The target is Peptidase M15A.

Target sequence: MTRLTDHFTLEELTQSETATRRRIDNTPSPAIVENLTRTAQTLEQVRALLCSRPVLVSSGYRSPALNTAVGGAANSAHMTGLAADFICPGFGSPLEICRKIAASNIPFDQLIQEGTWVHIGLAPGGQKARQQVLTANFGVGGTTYTNGIA

Starting binder sequence: QSFEENMEELYEVIKRKFGEEAKEMKEILLEALRELAKQMGVEYLRFIVNNPKFDIDTLLRWYRKMMQ

Computed backbone of the complex, before any changes:
């Protein structure tokens, strides 16, 4: 177990049962571990914002092969270790969490209300964060995104 | 439907998706489902478990995190 921050480990940000079942290597490079440390530091700010309730991560780093296997976007911030998907049931729903984060000073690049969880993404080093806020909508033709939290 | 009947129903959804792996871990999966349902409610947990991207290891990882 490798702690990146007080409450977040490398393992919880890189583990994938899909990777294990499909024999996909999901080992982060040192550069990705640096990015995951930034993501973990942001998740610490999120945790504090959510009254220090446990933040439960479902996805962090996804190697290119893993990202393809799970149907992720071709330029997903998960592939560089700059994104995490999570819930915090001790605080509230993904909708409530997204509204809280969107009203905060946490320096996210992208925040998505995904229905089942929250996606938070960071800007690469040296780039200005967009502070983009989206809602995922699941339909017959696939997933679409609308601006704002709904 | 009782709380325990809901937990058994959710376990059956997981078993349908993951087969023998889920069967071998039935006791710990039911415990994880009970603790998560207490935190988020049965209906939200049902929504998560039925999500096509749901991963059995995520449930166990969340359970362990909560029990720290």
């Amino acid at each position: 177990m490798t702690r990146l921050t007080d409450h977040f480990t490398l393992e919880e940000l890189t583990q994938s049962e899909t990777a294990t079942r499909r024999r996909i290597d999901n080992t982060p490079s040192p550069a990705i571990v640096e990015n995951l440390t930034r993501t973990a530091q942001t998740l610490e700010q999120v945790r504090a914002l959510l009254c220090s309730r446990p933040v439960l991560v479902s996805s962090g780093y996804r190697s290119p092969a893993l990202n393809t296997a799970v149907g992720g976007a071709a330029n997903s911030a998960h592939m560089t270790g700059l994104a995490a998907d999570f819930i915090c049931p001790g605080f509230g729903s993904p909708l409530e969490i997204c509204r809280k984060i969107a009203a905060s000073n946490i320096p996210f690049d992208q925040l998505i209300q995904e229905g089942t969880w929250v996606h938070i993404g960071l800007a690469p080093g040296g780039q200005k964060a967009r502070q983009q806020v989206l809602t995922a909508n699941f339909g017959v033709g696939g997933t679409t995104y609308t601006n704002g939290i709904a | 439907q009782s709380f325990e009947e809901n937990m058994e129903e959710l376990y059956e959804v997981i078993k349908r998706k993951f087969g023998e792996e889920a069967k071998e871990m039935k006791e710990i999966l039911l415990e994880a489902l009970r603790e998560l349902a207490k935190q988020m409610g049965v209906e939200y947990l049902r929504f998560i478990v039925n999500n096509p991207k749901f991963d059995i290891d995520t449930l166990l990882r969340w359970y362990r995190k909560m029990m720290q």

All structures and binding effects described here are computed predictions, not measurements, and may be mistaken.

The first step is Asp55Ala, at a binder loop residue that forms a salt bridge with target Arg21 and a hydrogen bond to the backbone of target Glu17, close to that residue's like charge. Predicted binding is weaker, and the starting design remains the parent sequence. Alanine only grazes Glu17, so the lost polar links may outweigh any relief from repulsion.

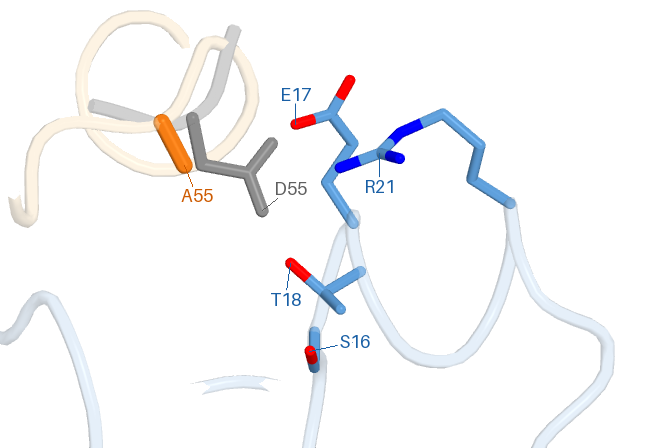
Asp55Ala beside target Glu17 and Arg21, with the old side chain in gray, the new in orange and target residues in blue. Throughout, dashed lines are the polar contacts of just the one model drawn; the text goes by what most predictions agree on, which may be fewer bonds.

Leu36Ile alters a residue in the binder's second helix that lightly touches target Leu56. The calculation disfavors it. Isoleucine makes no lasting contact and the binder shifts on the target, perhaps because branching near the backbone alters the packing of the helix.

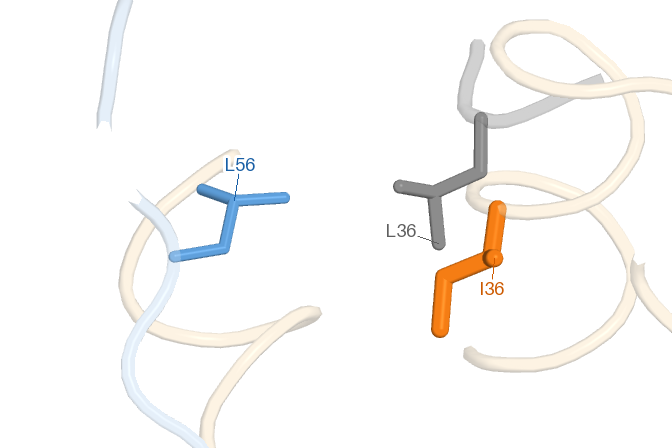
Leu36Ile near target Leu56.

Phe47Glu/Asp55Ser replaces both a third-helix ring lying against target Gly115 and Thr116 and the aspartate paired with target Arg21. This variant is superior by the score and becomes the parent sequence. Neither new residue makes much contact, but the binder repositions, and its Asn51 now reaches the Glu114 backbone and Trp117 of the target. The new placement may repay the loss of the aspartate, although neither change can be credited alone.

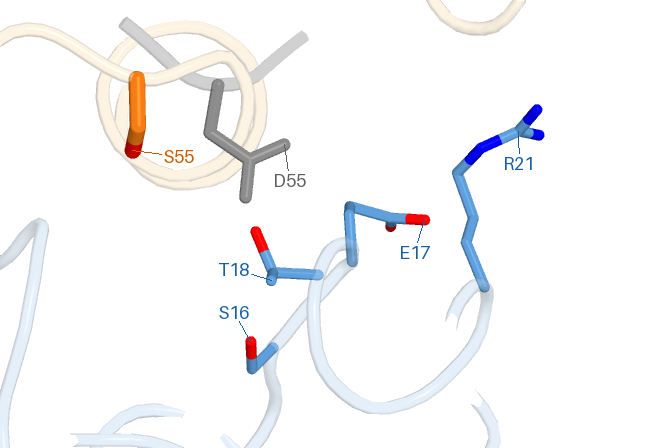
Asp55Ser with target Ser16, Glu17, Thr18 and Arg21.

In Glu21Ile/Tyr44Val, the binder exchanges a glutamate paired with target Arg21 and a tyrosine that rests on target Pro94 and Thr116, bonding to the latter's backbone. The variant is predicted to bind more weakly. Isoleucine still touches Arg21 but cannot pair with its charge, and valine appears too short to reach the target. Either loss could be responsible.

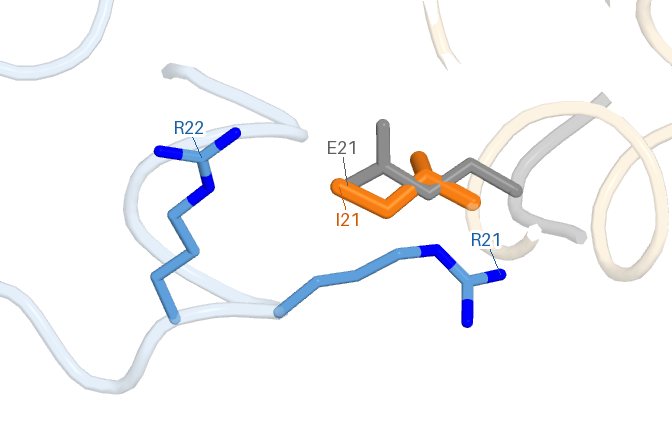
Glu21Ile beside target Arg21 and Arg22.

Tyr44Phe/Arg61Met changes the same tyrosine along with a fourth-helix arginine that hydrogen-bonds to the target backbone at Glu12, Gln15 and Ser58. Predicted binding is about the same, and the parent sequence is retained. Phenylalanine still covers target Pro94 and Thr116, while methionine lies along target Gln15, Glu17 and Ser58. The ring at binder position 44 may matter more than its hydroxyl, unless the two changes offset each other.

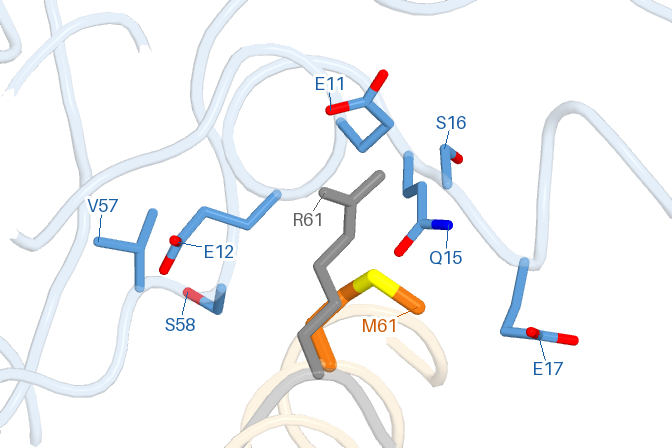
Arg61Met among target Glu12, Gln15, Glu17 and Ser58.

The next step is Lys53Val/Trp62Met. The loop lysine pairs with target Glu114, bonds to Tyr145 and leans on Trp117 and Phe138; the tryptophan covers target Leu56 through Ser58, Ile87 and Trp117. By the model, this variant is less likely to bind. Valine retains only Trp117, whereas methionine keeps Leu56, Ser58 and Ile87. The lysine's lost polar contacts are a plausible cause, but this step cannot separate the two changes.

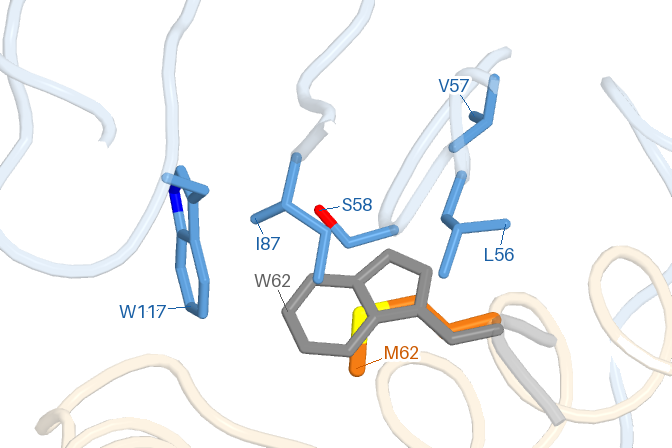
Trp62Met with target Leu56, Val57, Ser58, Ile87 and Trp117.

Glu24Asn changes a second-helix residue with no persistent target contact. The result is inferior by the score. Asparagine just brushes target Arg21, and several distant contacts lapse, including that of binder Trp62 with target Trp117. Removing negative charge near an arginine may be costly, though the local contacts offer no clear explanation.

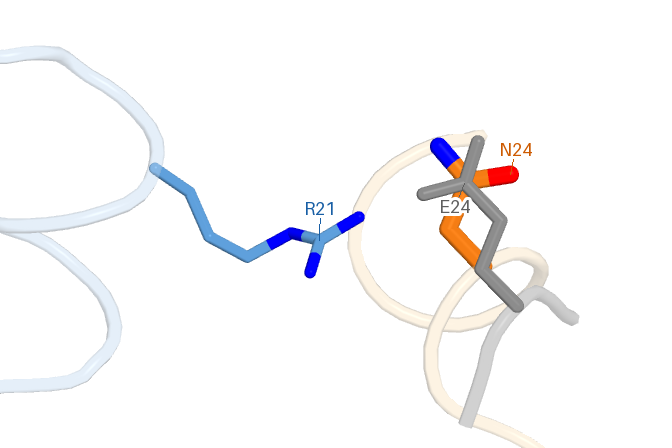
Glu24Asn near target Arg21.

Leu60Tyr puts an aromatic ring where the binder's leucine rests against target Glu17. Weaker binding is predicted. Tyrosine finds no stable partner, and binder Arg64 loses its salt bridge to Glu17, suggesting that the larger side chain fits poorly here.

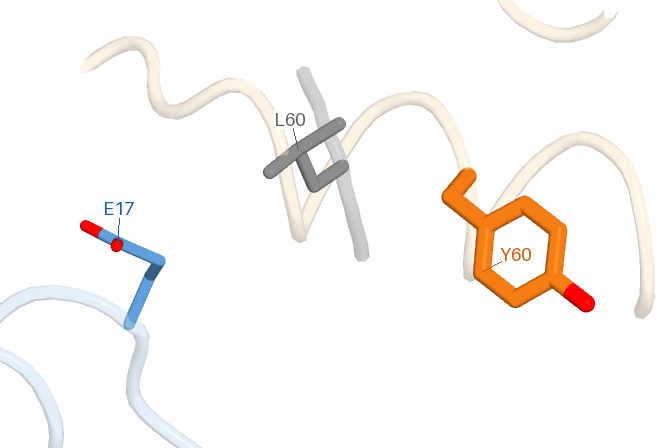
Leu60Tyr beside target Glu17.

Lys53Asn changes only the lysine that engages target Glu114, Trp117, Phe138 and Tyr145. It is disfavored by the calculation. Asparagine holds on to Trp117 alone, probably because it has neither the charge to pair with glutamate nor the long aliphatic stem to lie across both rings.

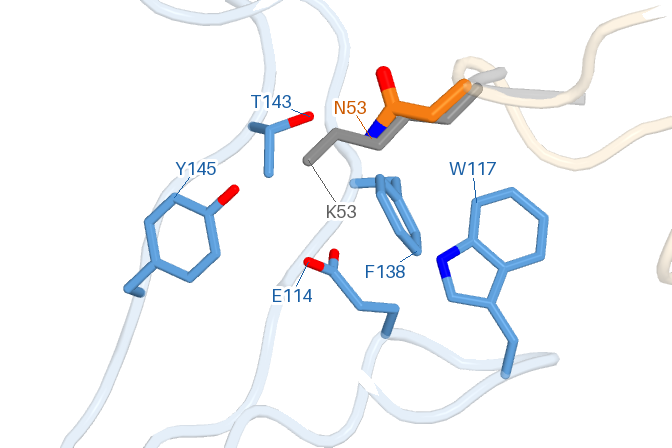
Lys53Asn among target Glu114, Trp117, Phe138 and Tyr145.

Arg61Asn shortens the side chain bonded to the target backbone at Glu12, Gln15 and Ser58. Predicted binding is far stronger, and the change enters the parent sequence. Asparagine preserves the bonds and packing at Gln15 and Ser58, while binder Met25 and Thr58 gain contact with target Glu17 and Trp117, respectively. A compact amide may satisfy these backbone groups with less crowding and less loss of flexibility than arginine, whereas methionine offered packing alone.

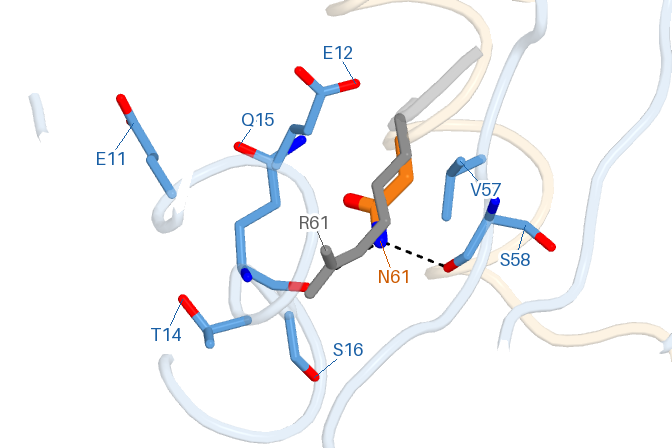
Arg61Asn with target Glu12, Gln15 and Ser58.

Asn51Leu/Lys53Phe makes two loop positions hydrophobic. The asparagine bonds to target Thr116 and the Glu114 backbone, the lysine engages target Glu114 and Tyr145, and both touch target Trp117 and Phe138. The pair is inferior by the score. The binder shifts, leaving leucine on Thr116 and Trp117 and phenylalanine on target Ser58. Despite its aromatic rings, this patch seems to need polar partners.

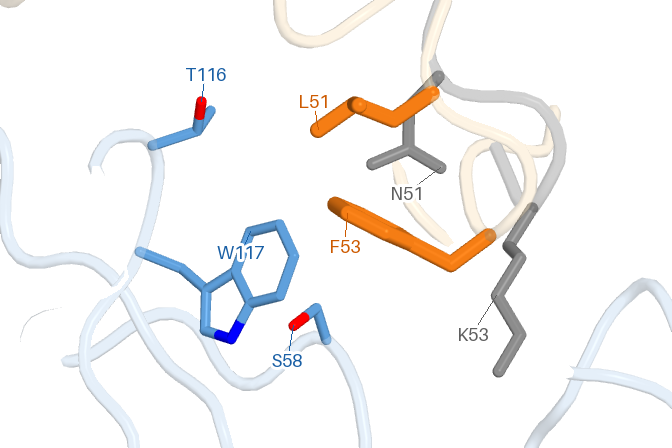
Asn51Leu/Lys53Phe near target Ser58, Thr116 and Trp117, with the old binder superimposed on the new pose.

Glu21Asn/Lys53Asn neutralizes two binder charges, the glutamate now paired with target Arg22 and the lysine paired with target Glu114. This variant is predicted to bind far more weakly. Binder Asn21 scarcely reaches target Arg21, and Asn53 keeps only target Trp117. The penalty exceeds that of Lys53Asn alone, suggesting that both salt bridges contribute, although the parent sequence has changed in between.

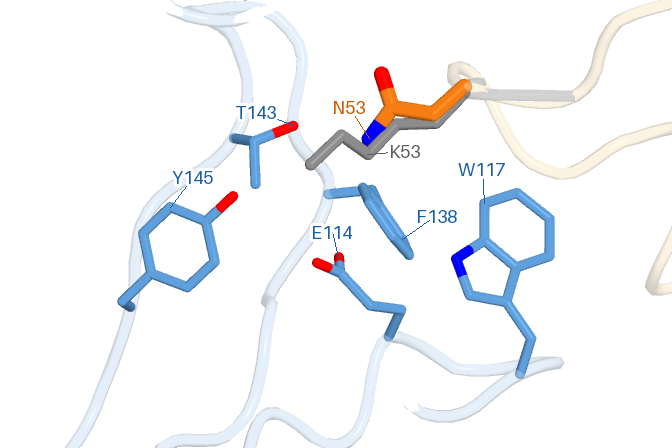
Lys53Asn, one of the paired changes, beside target Glu114, Trp117, Phe138 and Tyr145.

Trp62Met now comes alone, replacing the ring that bonds to the target's Leu56 backbone and covers Leu56 through Ser58, Ile87 and Trp117. The calculation favors it, and it is carried forward. Methionine keeps Leu56, Ser58 and Ile87, and binder Met40 also reaches Ile87, so a slimmer, flexible chain may let this hydrophobic patch pack more comfortably. By inference, the earlier Lys53Val/Trp62Met penalty came from losing the lysine, though that parent sequence still had Arg61.

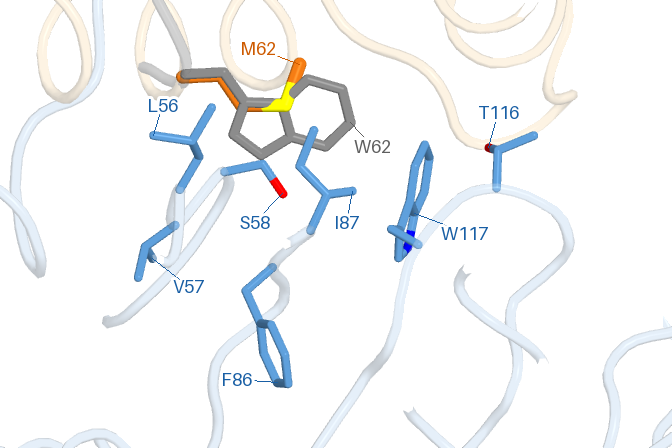
Trp62Met against target Leu56, Ser58, Ile87 and their neighbors.

Pro52Met/Gln68Asn changes a loop proline resting on target Phe138 and the terminal glutamine, which skims target Glu12. Binding is much less likely, by the model. Neither new residue holds a contact, and binder Asn51 loses its bond to the target's Glu114 backbone. Proline's rigidity may keep the loop in shape, but its effect is not isolated here.

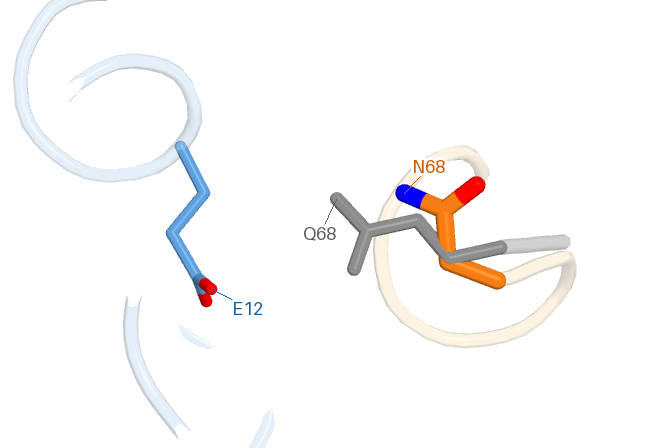
Gln68Asn near target Glu12.

Lys65Ile replaces a fourth-helix lysine that pairs with target Glu12, bonds to the His7 backbone and touches Leu56. The calculation has no clear preference, so lysine stays. Isoleucine sits against target Glu12, Leu56 and Val57, and this packing may compensate for the missing polar links.

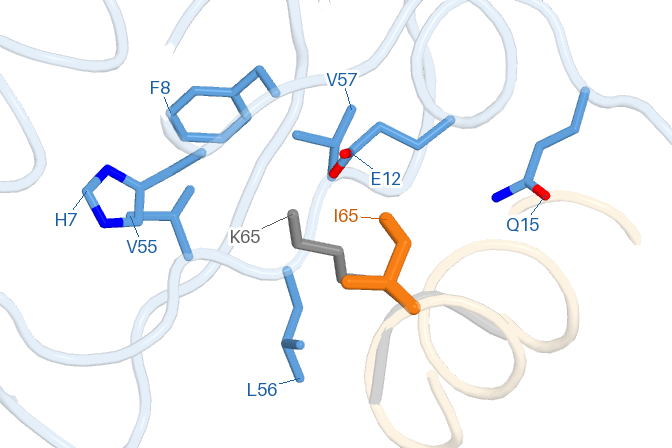
Lys65Ile among target His7, Glu12, Leu56 and Val57.

Leu36His/Gln68His alters two binder residues in glancing contact with target Leu56 and Glu12, respectively. Predicted binding is weaker. Neither histidine settles on the target, and binder Met40 loses target Ile87. A disturbance of the second helix is possible, but such sparse contacts leave the cause uncertain.

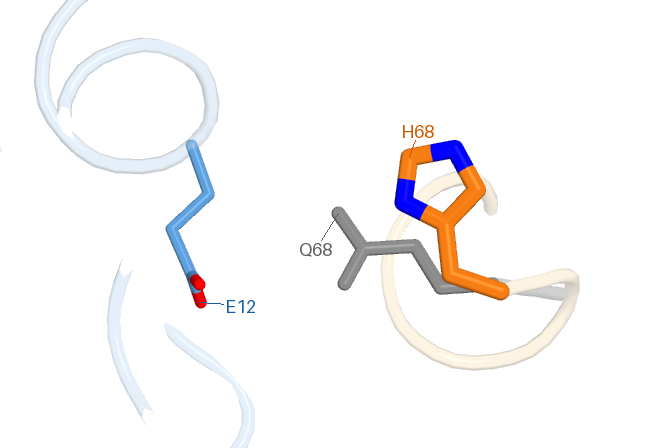
Gln68His near target Glu12.

Met40Ile introduces a branched side chain where the binder's methionine spans target Ile87 and Pro89. The two versions are about equal by the score, and methionine is retained. Isoleucine touches only Pro89, which suggests that the Ile87 contact is dispensable at this position.

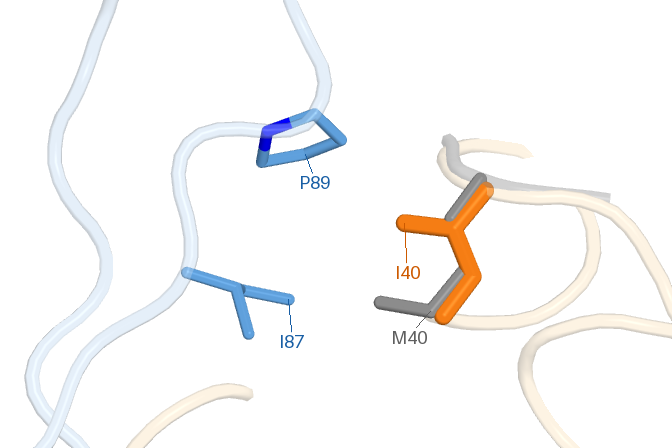
Met40Ile beside target Ile87 and Pro89.

Glu47Ile replaces a binder glutamate that only just reaches target Thr116. The variant is disfavored by the calculation. Isoleucine does settle against Thr116, so the contacts do not explain the result. Since phenylalanine also packed there in a less favored design, hydrophobic contact at this position may bring little benefit.

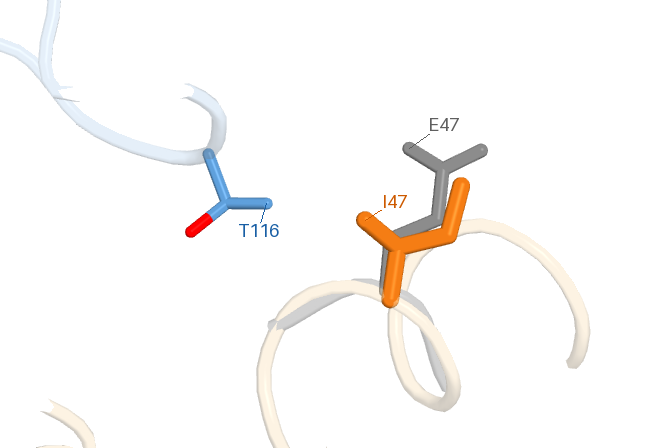
Glu47Ile beside target Thr116.

The highest-ranked design is Phe47Glu/Asp55Ser/Arg61Asn/Trp62Met, which has a confidently modelled interface and is predicted to bind far more tightly than the starting binder.

Its sequence is: QSFEENMEELYEVIKRKFGEEAKEMKEILLEALRELAKQMGVEYLREIVNNPKFSIDTLLNMYRKMMQ

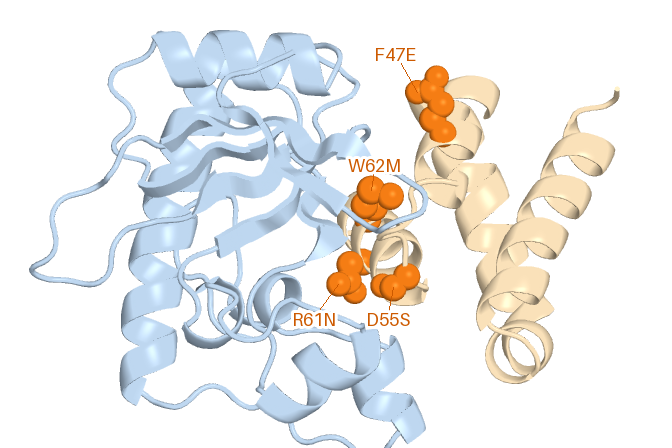
The whole complex, with the target in pale blue, the binder in pale orange and the side chains that differ from the start as orange spheres.

The predictions favor a binder whose loop presents Asn51, Pro52 and Lys53 to the target surface around Glu114, Trp117 and Phe138, with the clearest evidence for the long, positive side chain at 53. In the fourth helix they favor a small amide at 61, bonded to the target backbone at Gln15 and Ser58, and a flexible hydrophobic chain at 62, against target Leu56 and Ile87. Paired changes also point to an aromatic ring at binder position 44, over target Pro94 and Thr116. Glutamates appear preferred at binder positions 21 and 24, facing target Arg22 and Arg21, while positions 40 and 65 tolerate isoleucine.

On the binder, the calculations argue against making positions 51 and 53 hydrophobic, neutralizing 21, 24 or 53, replacing Leu36, and placing tyrosine at 60, isoleucine at 47 or alanine at 55. A larger contact surface is not enough in itself: at both 61 and 62, the favored side chain is smaller than the original and touches less of the target.